Mutating an antibody Fv against a haloacid dehalogenase-like hydrolase

The target is a haloacid dehalogenase-like hydrolase from Rubrobacteraceae.

Target sequence: MNVFFDIQGTLVCGGRARPHVREVFETLTREGHRVYLWSSGGRAYANSAAALLGVEDLVLECFSKSSYLPVSVDFVVDDYPDLVAMHGGHTVPFFDGDPEDDGLLAALDAVRKAAANGYSPDG

Starting Fv: VH: EVQLVQSGAEVKKPGESLKISCKGSGYISNNYFIGWVRQMPGKGLEWMGIINIYKGRTRYSPSFQGQVTISADKSITTAYLQWSSLKASDTAMYYCARGPFRNLFPYWGQGTLVTVSS VL: DIVMTQTPLSSPVTLGQPASISCRSSQSLLKRDGVTFLSWLQQRPGQPPRLLIYDASNRASGVPDRFSGSGAGTDFTLKISRVEAEDVGVYYCMQNHILSATFGGGTKVEIK

A model of the two together, with the target as the first chain:
Amino acid sequence: MNVFFDIQGTLVCGGRARPHVREVFETLTREGHRVYLWSSGGRAYANSAAALLGVEDLVLECFSKSSYLPVSVDFVVDDYPDLVAMHGGHTVPFFDGDPEDDGLLAALDAVRKAAANGYSPDG
Amino acid sequence: EVQLVQSGAEVKKPGESLKISCKGSGYISNNYFIGWVRQMPGKGLEWMGIINIYKGRTRYSPSFQGQVTISADKSITTAYLQWSSLKASDTAMYYCARGPFRNLFPYWGQGTLVTVSS
Amino acid sequence: DIVMTQTPLSSPVTLGQPASISCRSSQSLLKRDGVTFLSWLQQRPGQPPRLLIYDASNRASGVPDRFSGSGAGTDFTLKISRVEAEDVGVYYCMQNHILSATFGGGTKVEIK
């Protein structure tokens, strides 16, 4: 699946990375998924975030949320439930900088569950 | 260049069904939303609902939930607004609007005037 | 639902004078990341709506700089620094803070 991650509030809080970003992206890649970032702040912000997170080697491309996309949006990981509702995916709690946060591990489990049950636009 | 072309004006009687269309053209994306907006004669704008064309996922305004059906045919990039039984109070202009980010709509259709009278 | 309340309902303005339109939401539109999902639309007589302002203060492409948006939280303002004849129409605020978007009731701007 093409898995799209939001950045602010999902992967970072200010300059602080959410726990397990690289571990989750490595696992998704190893399991045959494609990882993308996207942001309302634009492509350049998303590219800077990939560098900050140390995951540039695992992210296939960064996009602006306001642009039209050349790839399908199969699964969204985002802290905004409404965006997830309209695309399909998993809503994570807003990341507030807690070093004990495990929200991305739950997102990984949700991707695995979706893949095991067969991908569906509604599901 | 993105364009939204709506189906033509409709004159109907109460109790008749109706399906109007909004066809998009230009650059096509897998991030593609169509919203529907009602404007009754001399009144303001009312958000009716939104659809992700390619996912078929919808959200309705509480005021329109169960009153209309929003659907899409992604093969022709077209969204639909449908009534099973029109009322005189459905007389209005109906706009579709398009954008890549949920309810952010830089692009608007020309409108479809629906007149329902006995 | 988030209720959007606009004032005034009508704003007759002398050509070349400023106009100011207020919009109030029933709950805060501020996301924790600092983004405020508030739009302003213009509808000229006989035309579809047109996006003027998004995210409370950003002008859409092709919108003259005499239009400005401001505000945060629950209180928002659209200003036209010098009203021109082409600015006649109805102005709406719209929140997209949640997926169930809502419009304000509209403010009619007309030349006096």

All structures and outcomes described here are computed predictions, and none comes from an experiment.

The first mutant is L:Asp33Glu (H: and L: mark the antibody's heavy and light chains, each numbered sequentially, while target residues have no prefix). The original aspartate rests against Gln8. The modelled interface improves, and this mutant becomes the incumbent, the best design so far and the base for further mutations. Glutamate keeps the Gln8 contact, although it lies near the like-charged Asp6. The benefit may be indirect, since neighbouring L:Arg32 gains a salt bridge to Asp79.

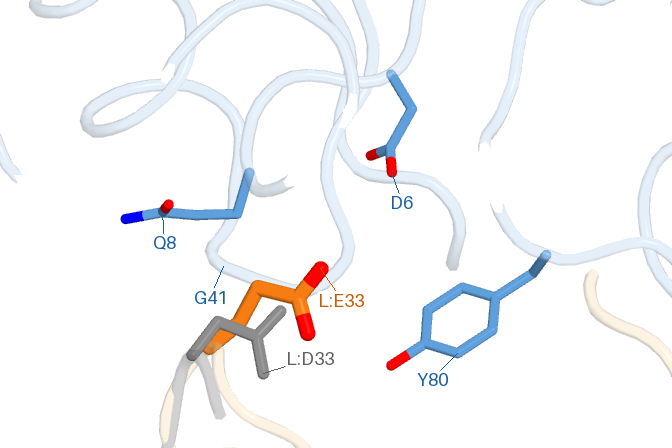
L:Asp33Glu near Asp6, Gln8, Gly41 and Tyr80, with the old side chain in gray, the new one in orange and target residues in blue. The close-ups each come from a single predicted structure, whose polar contacts are dashed; the text follows the consensus of the predictions, so the two can differ.

H:Pro100Thr replaces a CDR-H3 proline lying against Ser66 and Tyr68. The prediction is essentially unchanged, and the incumbent stays. Threonine only grazes Ser66, but new hydrogen bonds elsewhere, to Ser40 and the Lys65 backbone, may offset the lost packing.

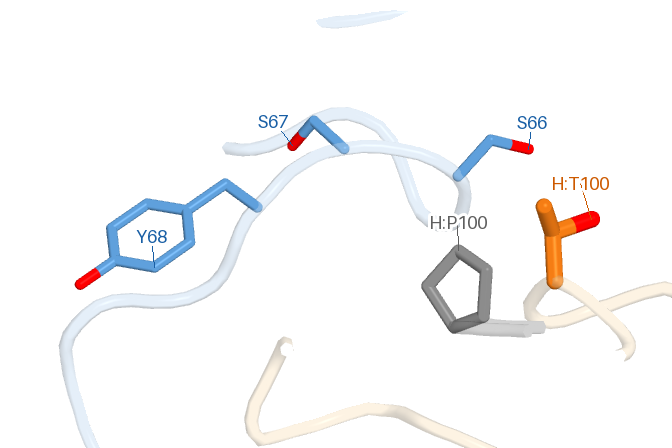
H:Pro100Thr beside Ser66, Ser67 and Tyr68.

H:Ile51Arg/H:Arg57Asn alters an isoleucine that hardly reaches Met86 and an arginine that hydrogen-bonds to the Ala85 backbone while covering Met86 and His87. The result is a predicted loss. H:Arg51 remains peripheral, and H:Asn57 keeps the backbone bond but lies against Ala85 and Met86, no longer His87. Its shorter reach may matter, though the new charge at H:51 could also be responsible.

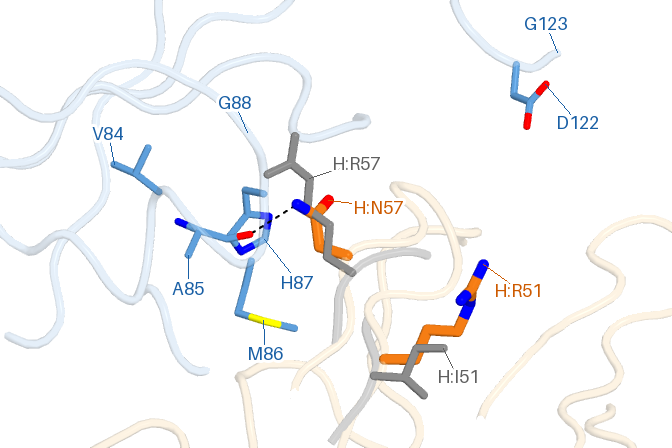
H:Ile51Arg/H:Arg57Asn with the target segment from Val84 to Gly88.

In H:Asn31Met/H:Arg57Ile, the same arginine changes along with an asparagine that touches Leu69. The modelled interface deteriorates sharply, and no reliable pose emerges. Both replacements are nonpolar, so lost hydrogen bonding is a plausible cause, but their effects cannot be separated.

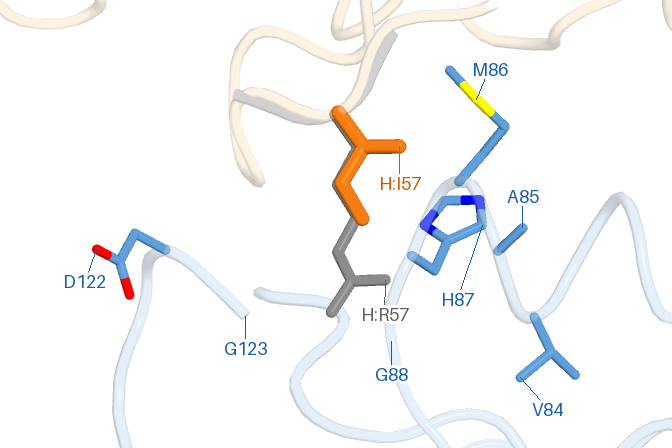
H:Arg57Ile near Ala85, Met86 and His87.

H:Lys55His/H:Arg59Val changes two basic residues of CDR-H2. The lysine bonds to the Val73 backbone and leans on His87, while the arginine forms a salt bridge with Asp82. A predicted loss follows, with the antibody's placement left uncertain. Valine cannot pair with a carboxylate and histidine lacks lysine's reach, so either could contribute.

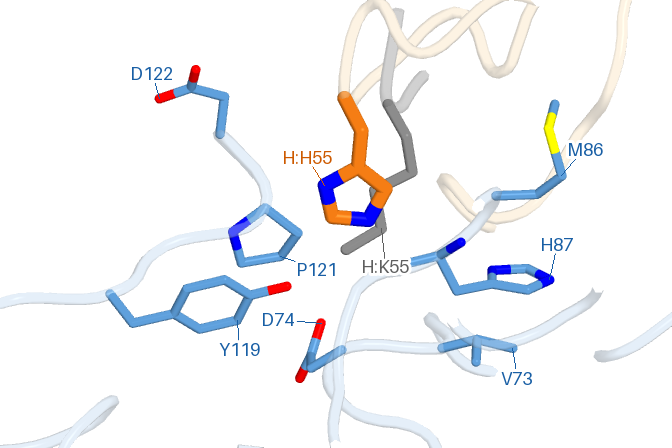
H:Lys55His among Val73, Asp74, Met86 and His87.

H:Arg57Val/L:Val35Tyr replaces the arginine over Ala85, Met86 and His87, and enlarges a valine that sits against Ser40. The predicted loss is large, and the model offers no dependable contacts. Valine cannot supply the arginine's side-chain hydrogen bond, and tyrosine may be too bulky beside Ser40.

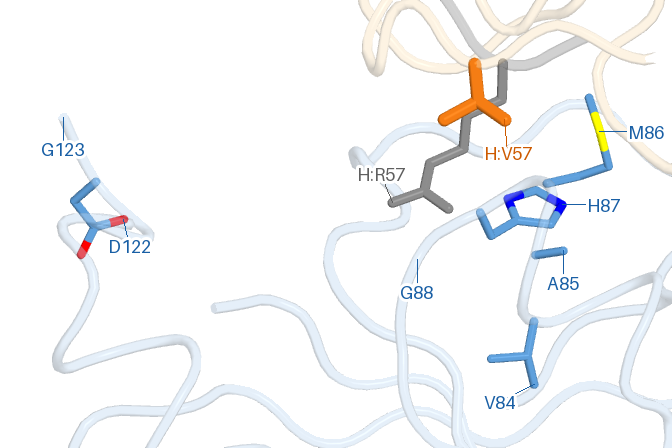
H:Arg57Val beside Ala85, Met86 and His87.

H:Ser29Leu exchanges a serine that hydrogen-bonds to the Leu69 backbone. The modelled interface holds level, so the serine is retained. Leucine gives up that bond and settles against Tyr68, apparently an even trade of polar contact for packing.

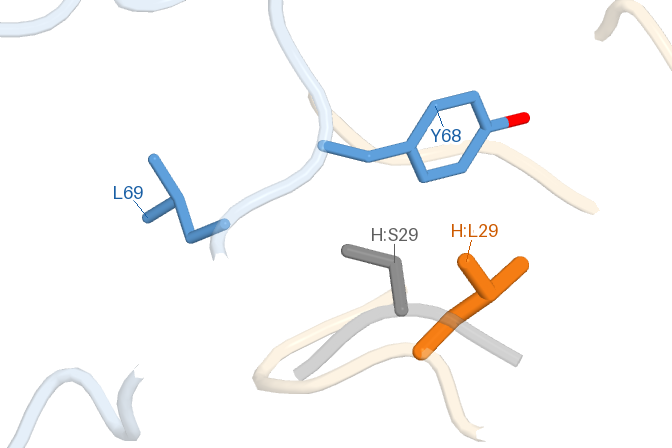
H:Ser29Leu with Tyr68 and Leu69.

H:Asn31Ser/H:Arg57Tyr shortens the asparagine beside Leu69 and puts an aromatic ring in place of the arginine bonded to Ala85. The modelled interface deteriorates greatly, leaving no trustworthy pose. Both new residues can form hydrogen bonds, which suggests that polarity alone is insufficient at one or both sites.

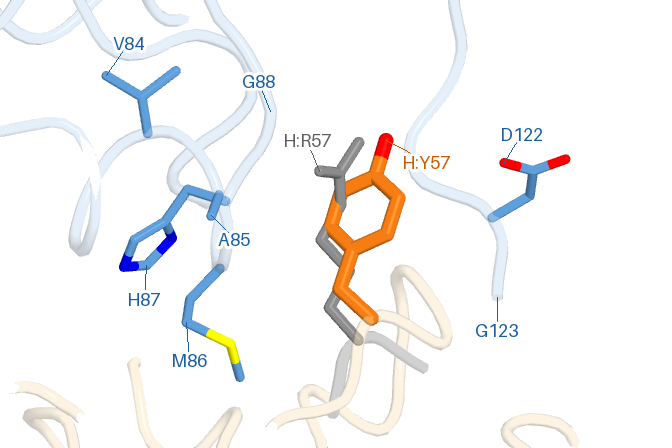
H:Arg57Tyr near Ala85, Met86 and His87.

L:Glu33Arg reverses the charge of the residue that touches Gln8 and lies close to Asp6. This brings a large predicted loss, and the complex can no longer be placed with confidence. Attraction to Asp6 would have suggested the opposite. One possibility is that an acidic residue balances the adjacent L:Lys31 and L:Arg32, whereas another positive charge disturbs the loop.

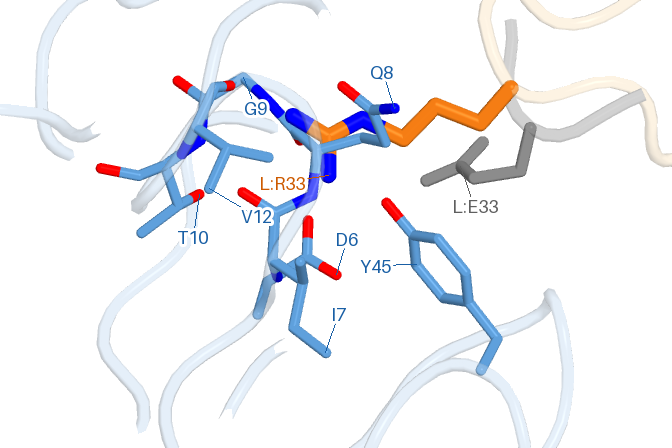
L:Glu33Arg near Asp6, Gln8, Gly9 and Tyr45.

H:Tyr27Leu replaces a tyrosine in glancing contact with Tyr68. Neither gain nor loss is predicted, and the incumbent stands. Leucine meets Tyr68 more fully, but that extra packing seems to count for little.

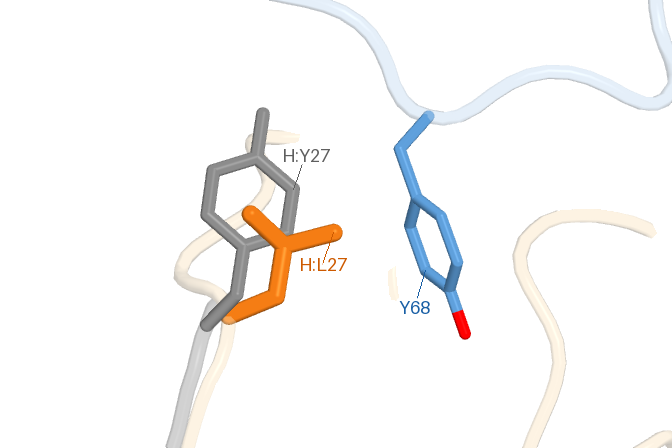
H:Tyr27Leu next to Tyr68.

H:Ser29Phe/H:Asn31Leu makes two CDR-H1 residues hydrophobic: the serine bonded to the Leu69 backbone and the asparagine resting on Leu69. The model predicts a severe loss and settles on no clear pose. Because H:29 tolerates leucine, losing the serine's bond is unlikely to be the whole cause. The larger ring, the missing amide at H:31, or both may be responsible.

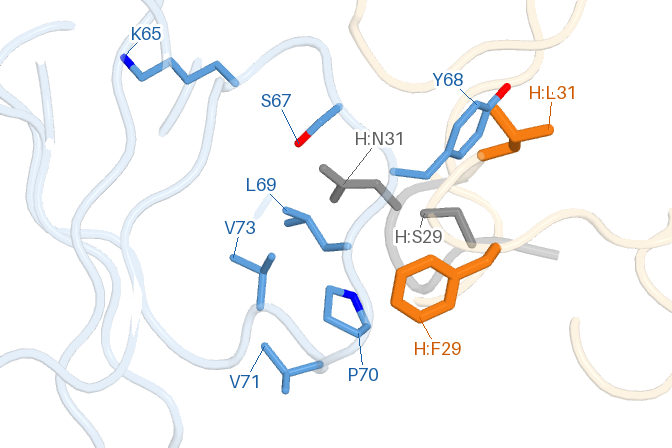
H:Ser29Phe/H:Asn31Leu near Lys65, Tyr68, Leu69 and Val71.

H:Phe101Asp/L:Glu33Val changes a phenylalanine lying on Lys65 and the glutamate against Gln8. The modelled interface deteriorates. Aspartate still touches Lys65 but forms no salt bridge, while valine contacts Gln8, Gly41 and Tyr45. These contacts do not explain the loss, though removing an aromatic surface or the light-chain negative charge could be costly.

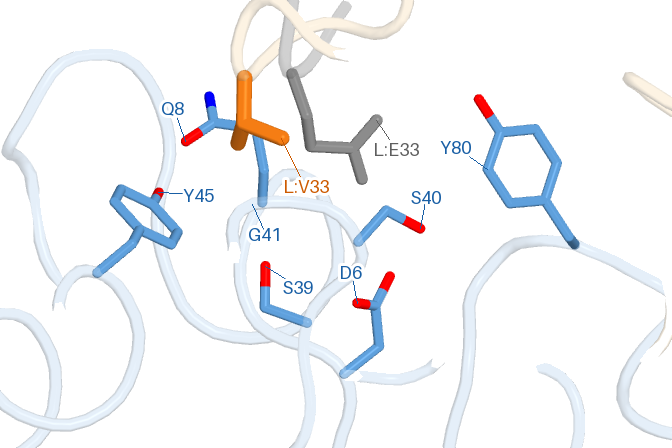
L:Glu33Val among Asp6, Gln8, Gly41 and Tyr45.

H:Asn31Asp/H:Pro106Glu puts acidic residues in place of the asparagine on Leu69 and a proline with no consistent target contact. The pair yields a predicted gain and becomes the incumbent. H:Asp31 touches Val73 and hydrogen-bonds to His87, H:Glu106 hydrogen-bonds to Tyr68, and L:Arg32 adds a salt bridge to Asp6. Carboxylates are good acceptors for histidine and tyrosine donors, so either mutation might account for the gain.

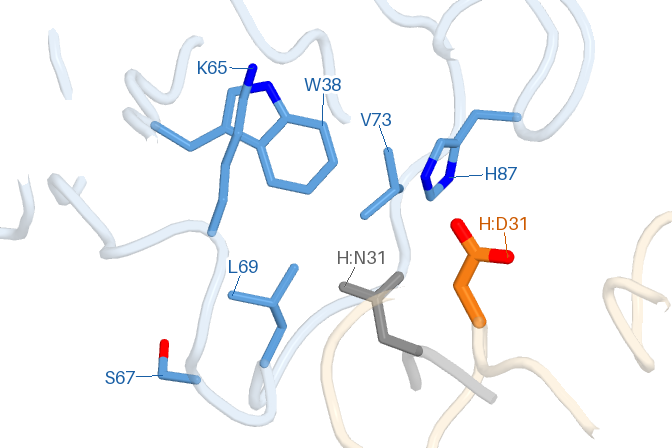
H:Asn31Asp with Lys65, Leu69, Val73 and His87.

H:Arg102Thr/L:Arg32Lys replaces two arginines. The heavy-chain one merely brushes Tyr80 and Leu83, whereas the light-chain one pairs with Asp6 and Asp79, bonds to the Gln8 backbone and touches Phe94. The modelled interface improves, and both mutations are carried forward. Threonine fits against Lys65 and Ser66, hydrogen-bonding to the latter, while lysine retains the Gln8 and Asp79 interactions. A short polar residue may suit H:102 better than a long, loosely engaged one, but neither mutation is tested alone.

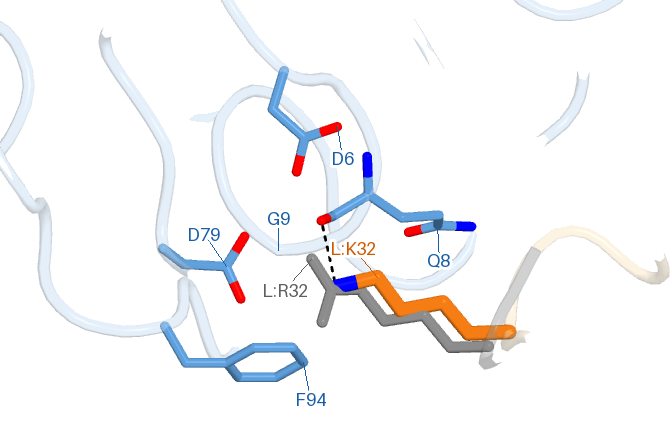
L:Arg32Lys near Asp6, Gln8, Asp79 and Phe94.

H:Tyr107Ile removes a ring that only skims Tyr68. The prediction scarcely moves, and the tyrosine stays. Isoleucine makes no lasting target contact, while H:Arg98 gains a hydrogen bond to Tyr68, perhaps compensating for what little is lost.

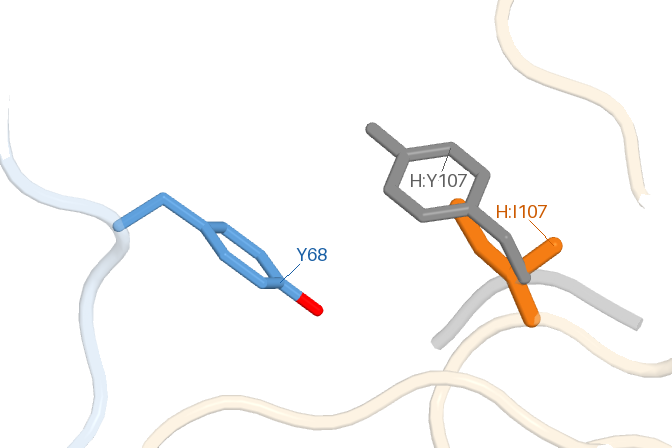
H:Tyr107Ile with Tyr68.

H:Asp31Asn restores the starting residue where aspartate now touches Val73 and bonds to its backbone. A predicted gain makes this the incumbent. Asparagine hydrogen-bonds to the backbone of Leu69 and Val71, probably helped by an amide that can donate as well as accept. This suggests that H:Glu106 drove the earlier paired gain, although other residues have changed in between.

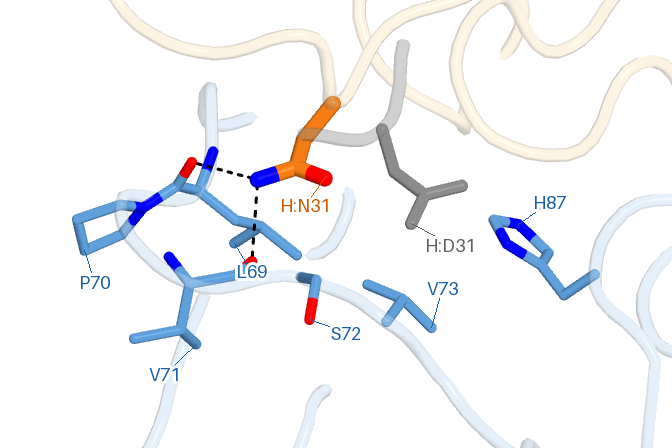
H:Asp31Asn beside Leu69, Val71, Val73 and His87.

H:Phe33Tyr/L:Leu99Arg alters a phenylalanine on Met86 and a leucine nestled against Tyr80, Asp82 and Leu83, whose backbone also bonds to Tyr80. The modelled interface deteriorates severely. Tyrosine gains a hydrogen bond to His87 and arginine a salt bridge to Asp82, but L:99 loses Tyr80 and Leu83, and H:Ile50 leaves Met86. The new polar contacts apparently fail to repay the lost packing, though neither mutation can be singled out.

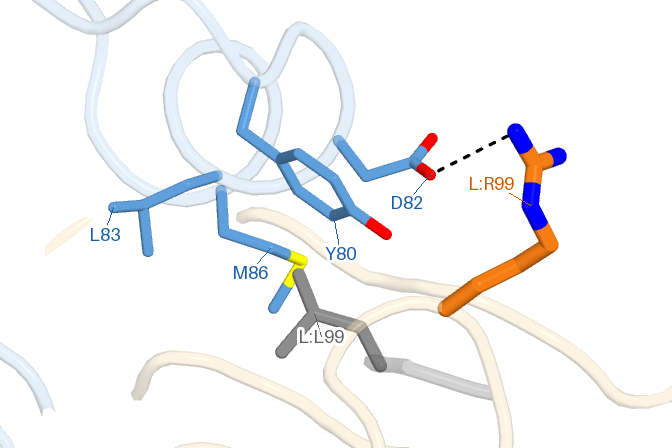
L:Leu99Arg among Tyr80, Asp82, Leu83 and Met86.

The best design overall is the incumbent left by H:Asp31Asn. It differs from the start by H:Arg102Thr/H:Pro106Glu/L:Arg32Lys/L:Asp33Glu, which together give a large predicted gain and a confidently modelled interface.

Final Fv: VH: EVQLVQSGAEVKKPGESLKISCKGSGYISNNYFIGWVRQMPGKGLEWMGIINIYKGRTRYSPSFQGQVTISADKSITTAYLQWSSLKASDTAMYYCARGPFTNLFEYWGQGTLVTVSS VL: DIVMTQTPLSSPVTLGQPASISCRSSQSLLKKEGVTFLSWLQQRPGQPPRLLIYDASNRASGVPDRFSGSGAGTDFTLKISRVEAEDVGVYYCMQNHILSATFGGGTKVEIK

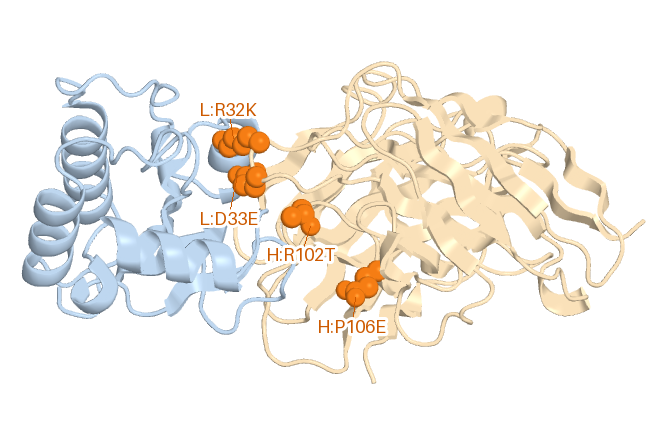
The final complex, with the target in pale blue, the antibody in pale orange and side chains that differ from the start as orange spheres.

Around the target's Asp82 to His87 helix, the predictions favor hydrophobic packing bordered by long basic side chains. H:Phe33 and H:Ile50 cover Met86, L:Leu99 lies against Tyr80 and Leu83, and H:Phe101 meets Trp38, Leu69, Val73 and His87. Nearby, H:Asn52, H:Lys55 and H:Arg57 bond to the target backbone, and H:Arg59 pairs with Asp82. Along the Lys65 to Val71 loop, the preference is for polar groups of suitable reach: an amide at H:31, probably an acid at H:106 for Tyr68, and possibly a small residue at H:102. Near Gln8, it is for a positive charge at L:32 facing Asp6 and Asp79, with glutamate beside it at L:33.

The single mutations tried at H:27, H:29, H:100 and H:107 make little predicted difference. The predictions disfavor arginine at L:33 and, on the evidence of paired mutations only, replacing the basic CDR-H2 residues, making H:31 hydrophobic, or introducing charge at H:101 or L:99.